# Designing a nanobody against muconolactone delta-isomerase

The target is bacterial muconolactone delta-isomerase.

Target sequence: MLFHVRMDVSLPHDLDPGRRTELIAAEKDRALELQKLGVWPHLWRVVGQYSNISIFDVPSNDELHACLSSLPLWEFMTVEVTPLATHPSDLAAQP

Starting nanobody: QVQLQESGGGLVQAGGSLRLSCTTSGRTRKILVISWFRQAPGEEREFVGAINLLTRETYYADSVKGRFTISRDNAKNTFYLQMNSLKTEDTAVYYCAAAHDSFARRPEDFDYWGQGTQVTVSS

Predicted starting complex, target first:
């Protein structure tokens, strides 16, 4: 199943600089792991914002939630999920 | 197309330990579960344990819980079944299996299978 996901990150202004560095490194490592697993095929920076637009490819809502909630920055995120279906006019869906 | 290959089977005395390996290759994207099954002669394939690759959680059949442990290497292309406190009833051909569905539990839920490796536990 495909999901469009927008993640907006807001770190506390008073976050310890050492912890900030650790969280950002851990987030990158986890994001790369999920992308290599094939469940996160697309990840883009929203220009000018600490935000991304992503496509996830997982079998269910529970598996999507497991991916998102496992991210080190999860507690600092606002997440918007839009489930996607096959469009009948998609060239890839034609016989 | 995913290839799975088991290794590390053999003969071991009861109470002993053995570590099986499952090496994955090919197009492994969106494999969400790696599981171990076993089959004794004249029996159906029996679930042994699994690892969920999204959550990293492991779970086991009651018959092996506390004795067997599933792990993976840092390269993430090899999975292990560590078998401790082996009993003669653990004698079987051991298979690794892979699925695209994290809810996979029964043999028919698995998309890819290894060839199997024999484990024989002598008294």

All structures and binding effects described here are computed predictions, not laboratory measurements.

## Trial 1

Q: What does Ser102Ile do in the binder's CDR3?

A: It is predicted to be harmful, so the starting nanobody remains the working design. Ser102 hydrogen-bonds to target Glu63 through both backbone and side chain. Isoleucine lacks the hydroxyl, which may be why this variant cannot be placed reliably.

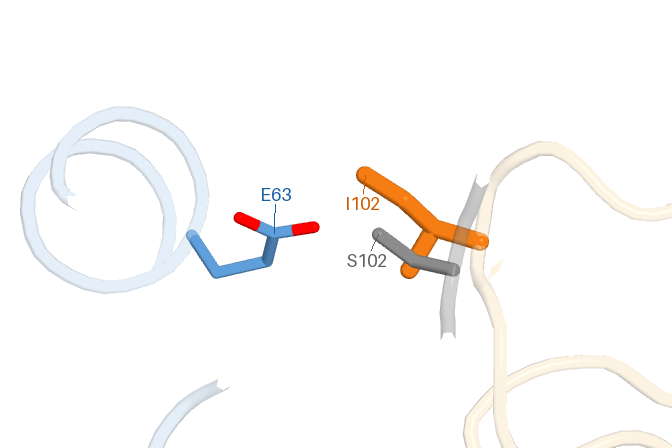
Ser102Ile beside target Glu63, with the old side chain gray, the new one orange and the target blue. These views use one predicted model apiece and draw its polar contacts as dashes; the text counts only contacts that most of the models share.

## Trial 2

Q: How does Ile34Leu+Thr55Ala+Ala104Ser+Pro107Ala, spanning all three binder CDRs, fare?

A: It is predicted to be harmless, but is not kept. Only Thr55 grazed the target, at Ala66, and none of the replacements makes a steady contact. Binder Ser102 loses its backbone hydrogen bond without evident cost.

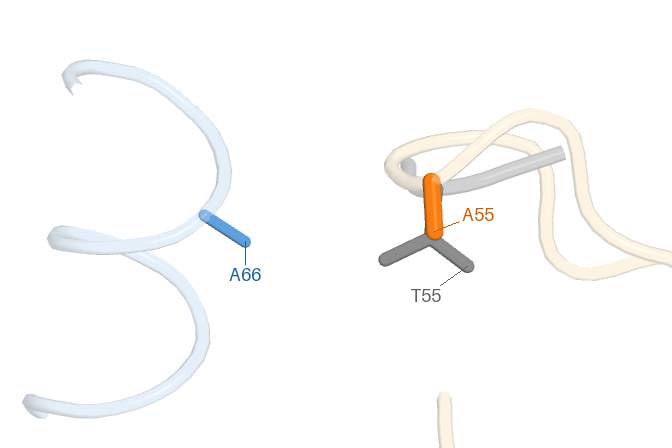
Thr55Ala with target Ala66.

## Trial 3

Q: Does Arg29Lys, in the binder's CDR1, matter?

A: Predicted binding is about the same, and arginine stays. Both long, positive residues rest against target Gly38, although neighboring binder Lys30 loses its packing there.

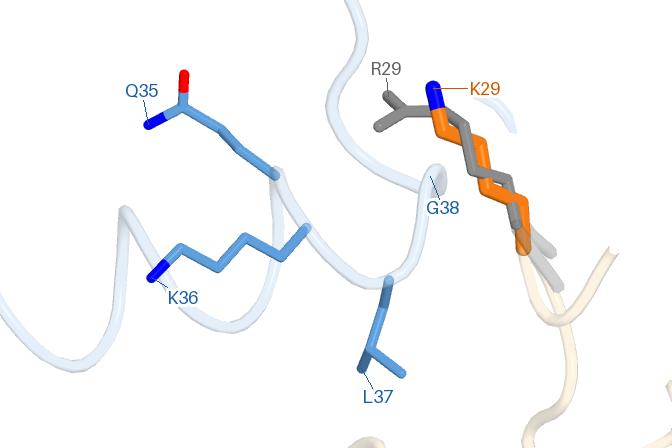
Arg29Lys with target Gln35, Lys36, Leu37 and Gly38.

## Trial 4

Q: What follows from Arg29Tyr+Leu32Ile+Leu53Phe+Ser102Lys in the binder?

A: Predicted binding is weaker, and the set is dropped. The original residues meet target Gly38, Pro59, Leu37 and Glu63, respectively. The variant has no dependable placement, and no single change can be blamed.

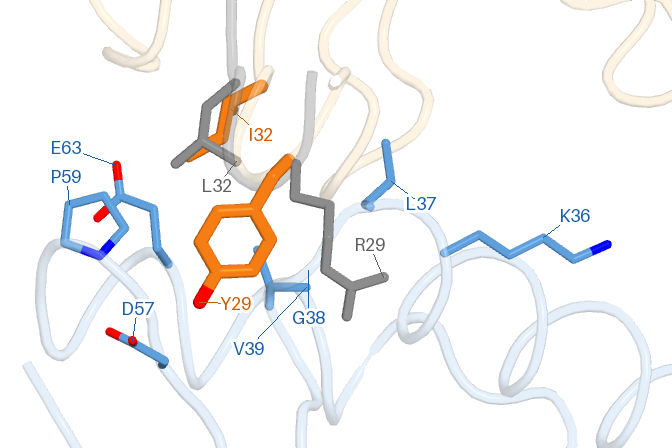
Arg29Tyr+Leu32Ile with target residues including Leu37, Gly38 and Pro59.

## Trial 5

Q: What about Leu53Arg, in the binder's CDR2?

A: It is predicted to be damaging, so leucine stays. Leu53 lies against target Leu37, whereas the arginine variant's binding geometry is uncertain. In this background, a charged residue may replace that hydrophobic contact poorly.

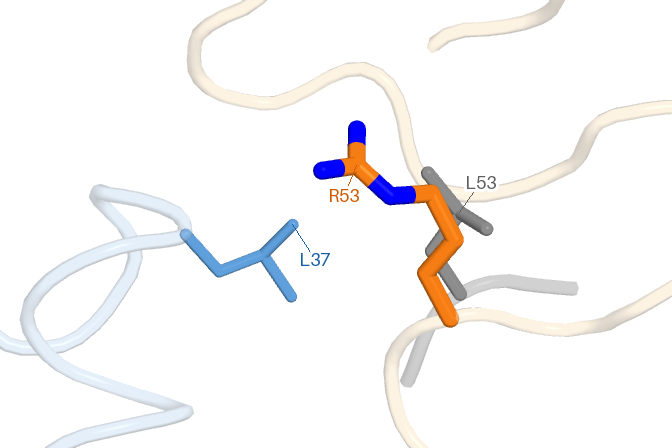
Leu53Arg with target Leu37.

## Trial 6

Q: How does the binder respond to Leu32Asn in CDR1?

A: Predicted binding is weaker, and the change is discarded. Leu32 sits against target Pro59, but with asparagine no clear pose emerges. A polar amide is probably a poorer partner for proline's nonpolar ring.

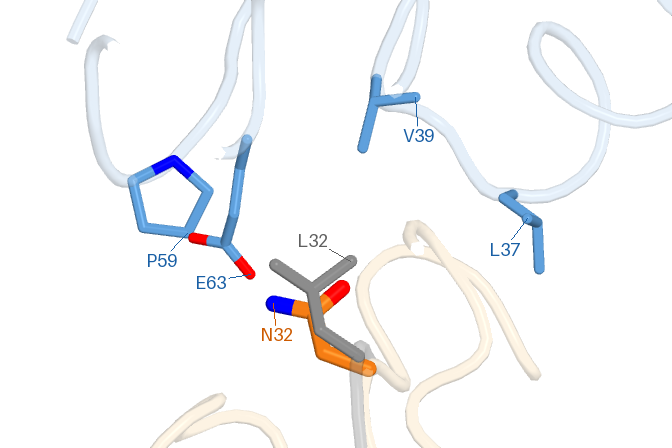
Leu32Asn with target Leu37, Val39, Pro59 and Glu63.

## Trial 7

Q: What happens when Arg29Gln removes a charge from the binder's CDR1?

A: It is predicted to be tolerated, but is not adopted. Packing against target Gly38 gives way to glancing contact with Lys36, Leu37 and Gly38, suggesting that neither the charge nor that packing is essential.

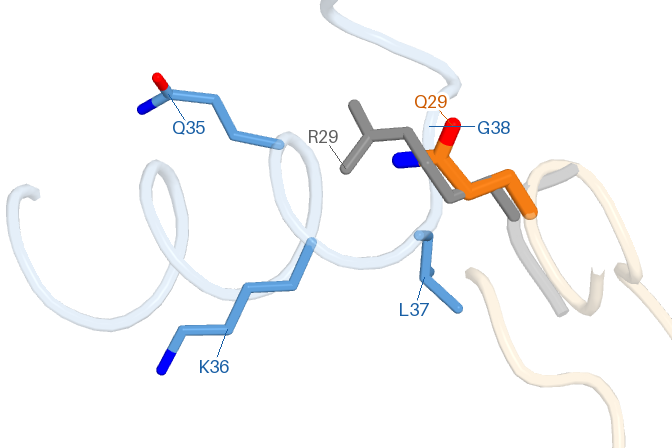
Arg29Gln with target Gln35 through Gly38.

## Trial 8

Q: What does Leu54Val do in the binder's CDR2?

A: It is predicted to be harmless, and leucine stays. The backbone hydrogen bond to target Arg30 persists, while packing shifts from target Val39, Glu63 and Cys67 to Ala66 and Cys67. This patch seems to accept either aliphatic side chain.

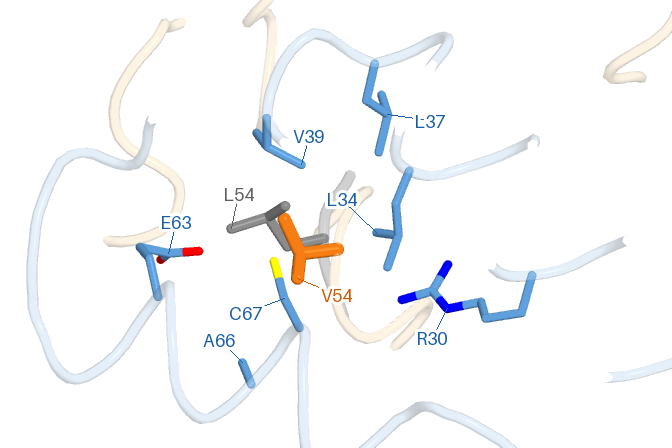
Leu54Val with target residues including Arg30, Val39, Ala66 and Cys67.

## Trial 9

Q: Where does Arg29Tyr+Leu53Gly+Leu54Val+Ser102Lys leave the binder?

A: Predicted binding is far weaker, and the set is dropped. No reliable pose remains. Glycine removes the side chain that met target Leu37, and lysine replaces the hydroxyl bonded to target Glu63. Either could contribute, but neither is tested alone.

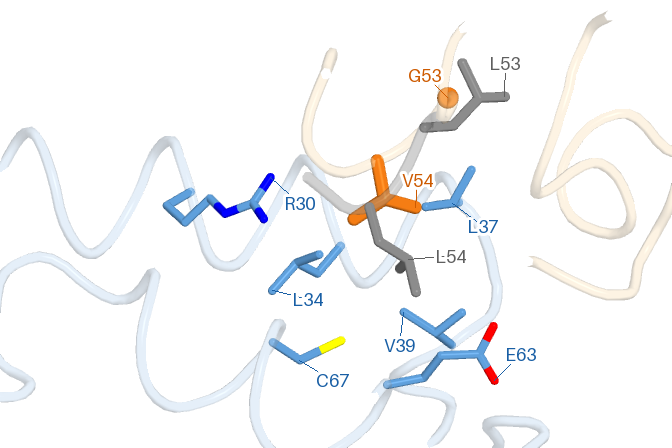
Leu53Gly+Leu54Val laid onto the earlier design's pose, near target Arg30, Leu37, Val39 and Cys67.

## Trial 10

Q: Does Phe103His, in the binder's CDR3, make a difference?

A: Predicted binding is essentially unchanged, and phenylalanine stays. Its ring skims target Ser60, Asp62 and Glu63, while histidine brushes only Glu63. Binder Ser102 again loses its backbone hydrogen bond with little consequence.

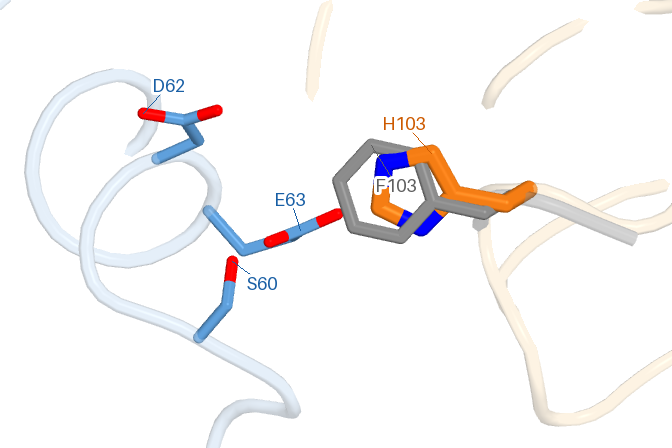
Phe103His with target Ser60, Asp62 and Glu63.

## Trial 11

Q: What about Asp101Thr, in the same binder loop?

A: It is predicted to be highly advantageous and enters the working design. Asp101 held a negative charge near target Glu63, also negative. Neutral threonine hardly touches that residue, so relief of repulsion is the likely benefit.

The binder's CDR2 gains contacts too: Leu53 and Leu54 form backbone hydrogen bonds to target Arg30 and Ser70, respectively, and binder Thr55 settles against target Ala66.

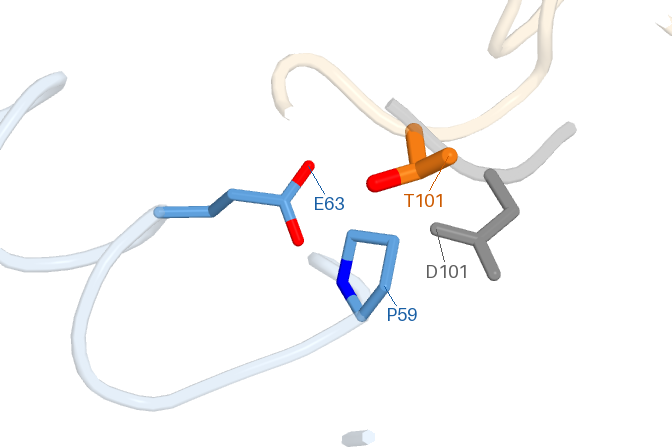
Asp101Thr with target Pro59 and Glu63.

## Trial 12

Q: How does Ser102His fare at the next binder position?

A: It is predicted to be very harmful and is discarded. Histidine still touches and hydrogen-bonds to target Glu63, but the backbone bond disappears, as do the newly gained CDR2 contacts. The bulky ring may shift how the binder sits.

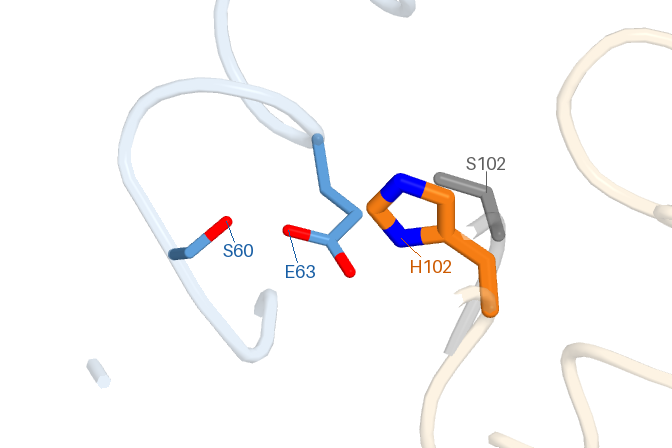
Ser102His with target Ser60 and Glu63.

## Trial 13

Q: What does Ser102Ile do now that the binder carries Thr101?

A: Predicted binding is stronger, and the change is kept. Isoleucine gives up the side-chain hydrogen bond to target Glu63 but retains the backbone bond and packing, while binder Leu32 gains contact with target Leu37.

Only position 101 distinguishes this variant from that of trial 1. Perhaps serine's hydroxyl matters while Asp101 repels the target and becomes dispensable afterward.

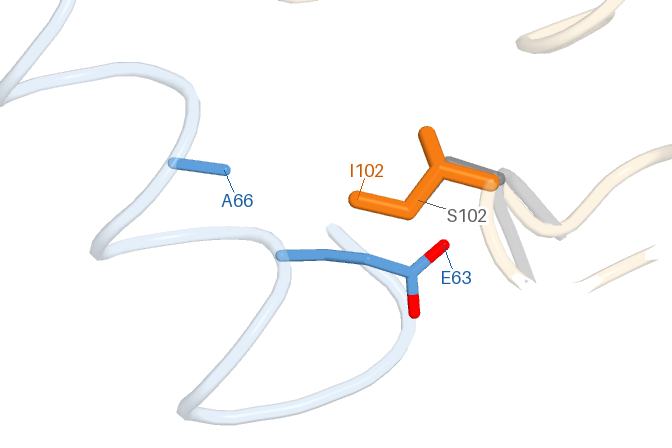
Ser102Ile with target Glu63 and Ala66.

## Trial 14

Q: What comes of Arg56Asn in the binder's CDR2?

A: It is predicted to be tolerated, but is not adopted here. Salt bridges to target Asp29 and Glu33 give way to a hydrogen bond with Glu33, perhaps offset by removing this position's repulsion with target Arg30. Binder framework Arg72 also loses its salt bridge to target Glu33 and approaches target Arg30.

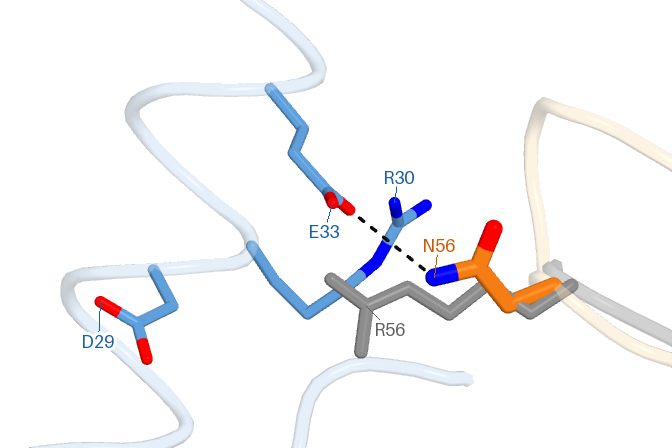
Arg56Asn with target Asp29, Arg30 and Glu33.

## Trial 15

Q: How does the binder take Arg29Leu+Thr55Ile+Arg56His+Phe103Trp?

A: The set is predicted to be severely damaging and is dropped. His56 and Trp103 hydrogen-bond to target Glu33 and Asp62, respectively, but position 56 loses its salt bridges and position 55 its close packing. CDR2 also loses contact with target Leu37 and backbone bonds from binder Leu53 to target Arg30 and from binder Leu54 to target Ser70. That loosening may explain the result, whichever changes cause it.

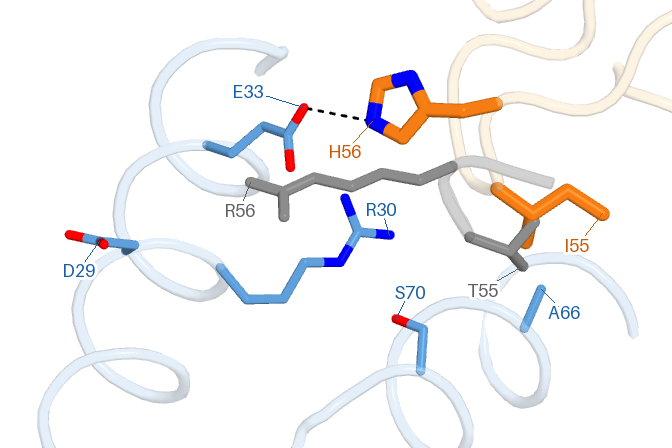
Thr55Ile+Arg56His with target Asp29, Arg30, Glu33, Ala66 and Ser70.

## Trial 16

Q: And Arg29Ser+Leu32Glu+Leu54Ile+Ile102Met in the binder?

A: Predicted binding is much weaker, so the working design stands. The variant has no trustworthy pose. Glutamate puts a charge where leucine met nonpolar target Leu37 and Pro59, a plausible liability given trial 6, though the other changes may contribute.

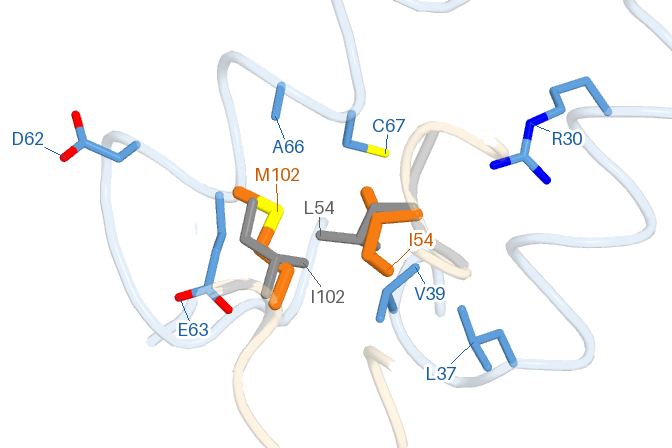
Leu54Ile+Ile102Met laid onto the earlier design's pose, near target Arg30, Val39, Glu63 and Cys67.

## Trial 17

Q: What does Arg29Lys+Ile31Leu+Leu53Arg+Arg56Asn do across the binder's CDR1 and CDR2?

A: It is predicted to be helpful, and all four changes join the working design. Lys29 now packs against target Leu37, which binder residue 31 still only grazes. Binder Arg53 preserves the backbone bond to target Arg30 and the contact with target Leu37, probably through its long hydrocarbon stem. Binder Asn56 trades salt bridges and repulsion for a hydrogen bond to target Glu33.

No single change earns the credit. Leu53Arg was predicted to be damaging in trial 5, so its effect may depend on the surrounding sequence.

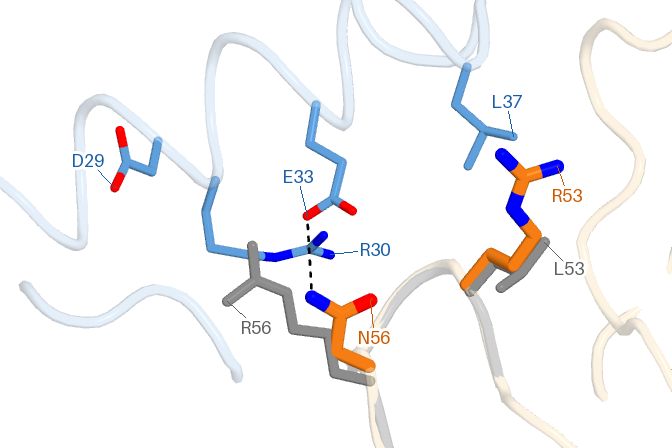
Leu53Arg+Arg56Asn with target Asp29, Arg30, Glu33 and Leu37.

## Trial 18

Q: What happens with Arg53Val in the binder's CDR2?

A: Predicted binding is weaker, and arginine stays. Valine keeps the same contacts with target Arg30 and Leu37, so these do not explain the result. The loss of binder Arg72's salt bridge to target Glu33 may contribute.

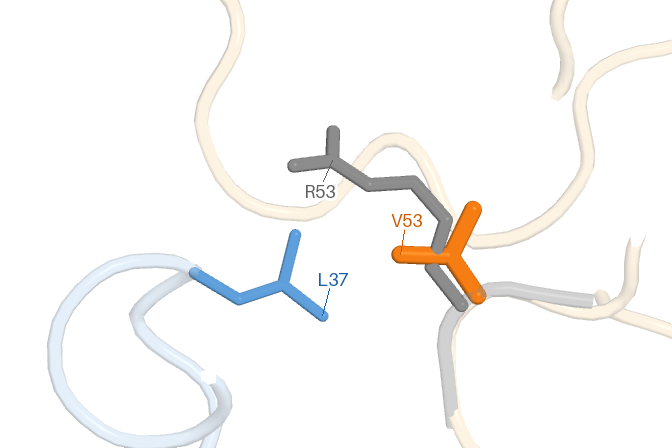
Arg53Val with target Leu37.

## Trial 19

Q: What if Thr101Lys adds a positive charge to the binder's CDR3?

A: It is predicted to be very harmful, and threonine stays. Lysine likewise only brushes target Glu63 and forms no salt bridge. Binder Leu54 gains packing against target Ala66, but binder Asn56 and Phe103 lose their hydrogen bond to target Glu33 and packing against target Glu63, respectively. The long side chain may unsettle the fit.

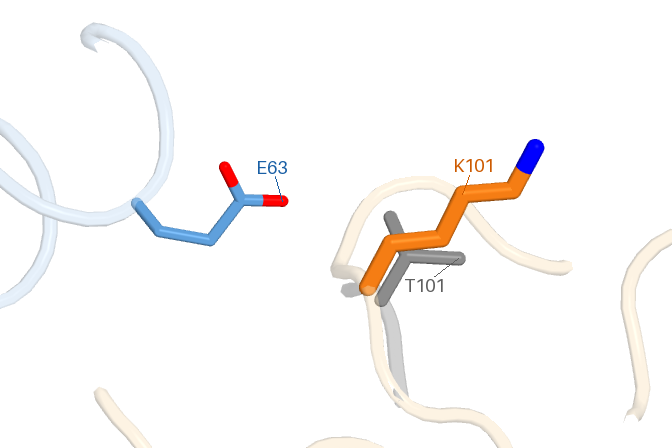
Thr101Lys with target Glu63.

## The resulting design and what the target wants

The best design comes from trial 17. It carries Arg29Lys+Ile31Leu+Leu53Arg+Arg56Asn+Asp101Thr+Ser102Ile, and its predicted binding is far stronger than the starting nanobody's.

Final sequence: QVQLQESGGGLVQAGGSLRLSCTTSGRTKKLLVISWFRQAPGEEREFVGAINRLTNETYYADSVKGRFTISRDNAKNTFYLQMNSLKTEDTAVYYCAAAHTIFARRPEDFDYWGQGTQVTVSS

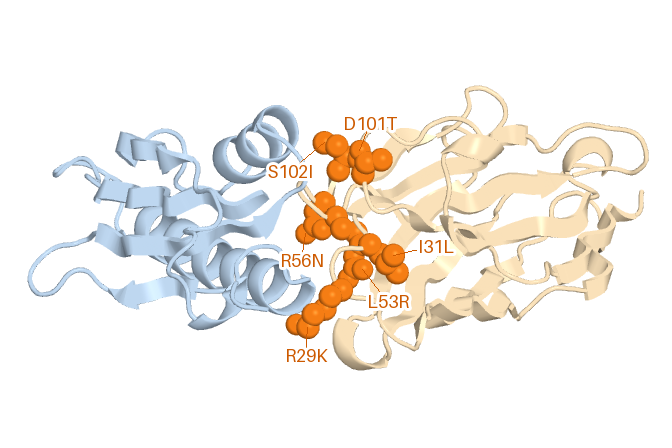
The final complex, with the target pale blue, the binder pale orange and the changed side chains as orange spheres.

Near target Glu63, the predictions favor small, neutral threonine at binder position 101. With that in place they prefer isoleucine at 102, while binder Phe103 lies against target Asp62 and Glu63.

Around target Leu37 and Pro59, they favor hydrophobic leucine at binder position 32 and, in the final background, long arginine over valine at 53. Binder Lys30, never varied, supplies a backbone bond to target Leu37 and a salt bridge to target Asp57. Binder position 29 is more permissive.

Along the target's helices, the favored design has an aliphatic residue at binder position 54, threonine at 55 and a hydrogen-bond donor at 56. CDR2's backbone bonds to target Arg30 and Ser70, and binder framework Arg72 and Asn74 engage target Glu33.

The predictions argue against aspartate or lysine at binder position 101, histidine at 102, polar replacements at 32, and changes that loosen CDR2's backbone contacts.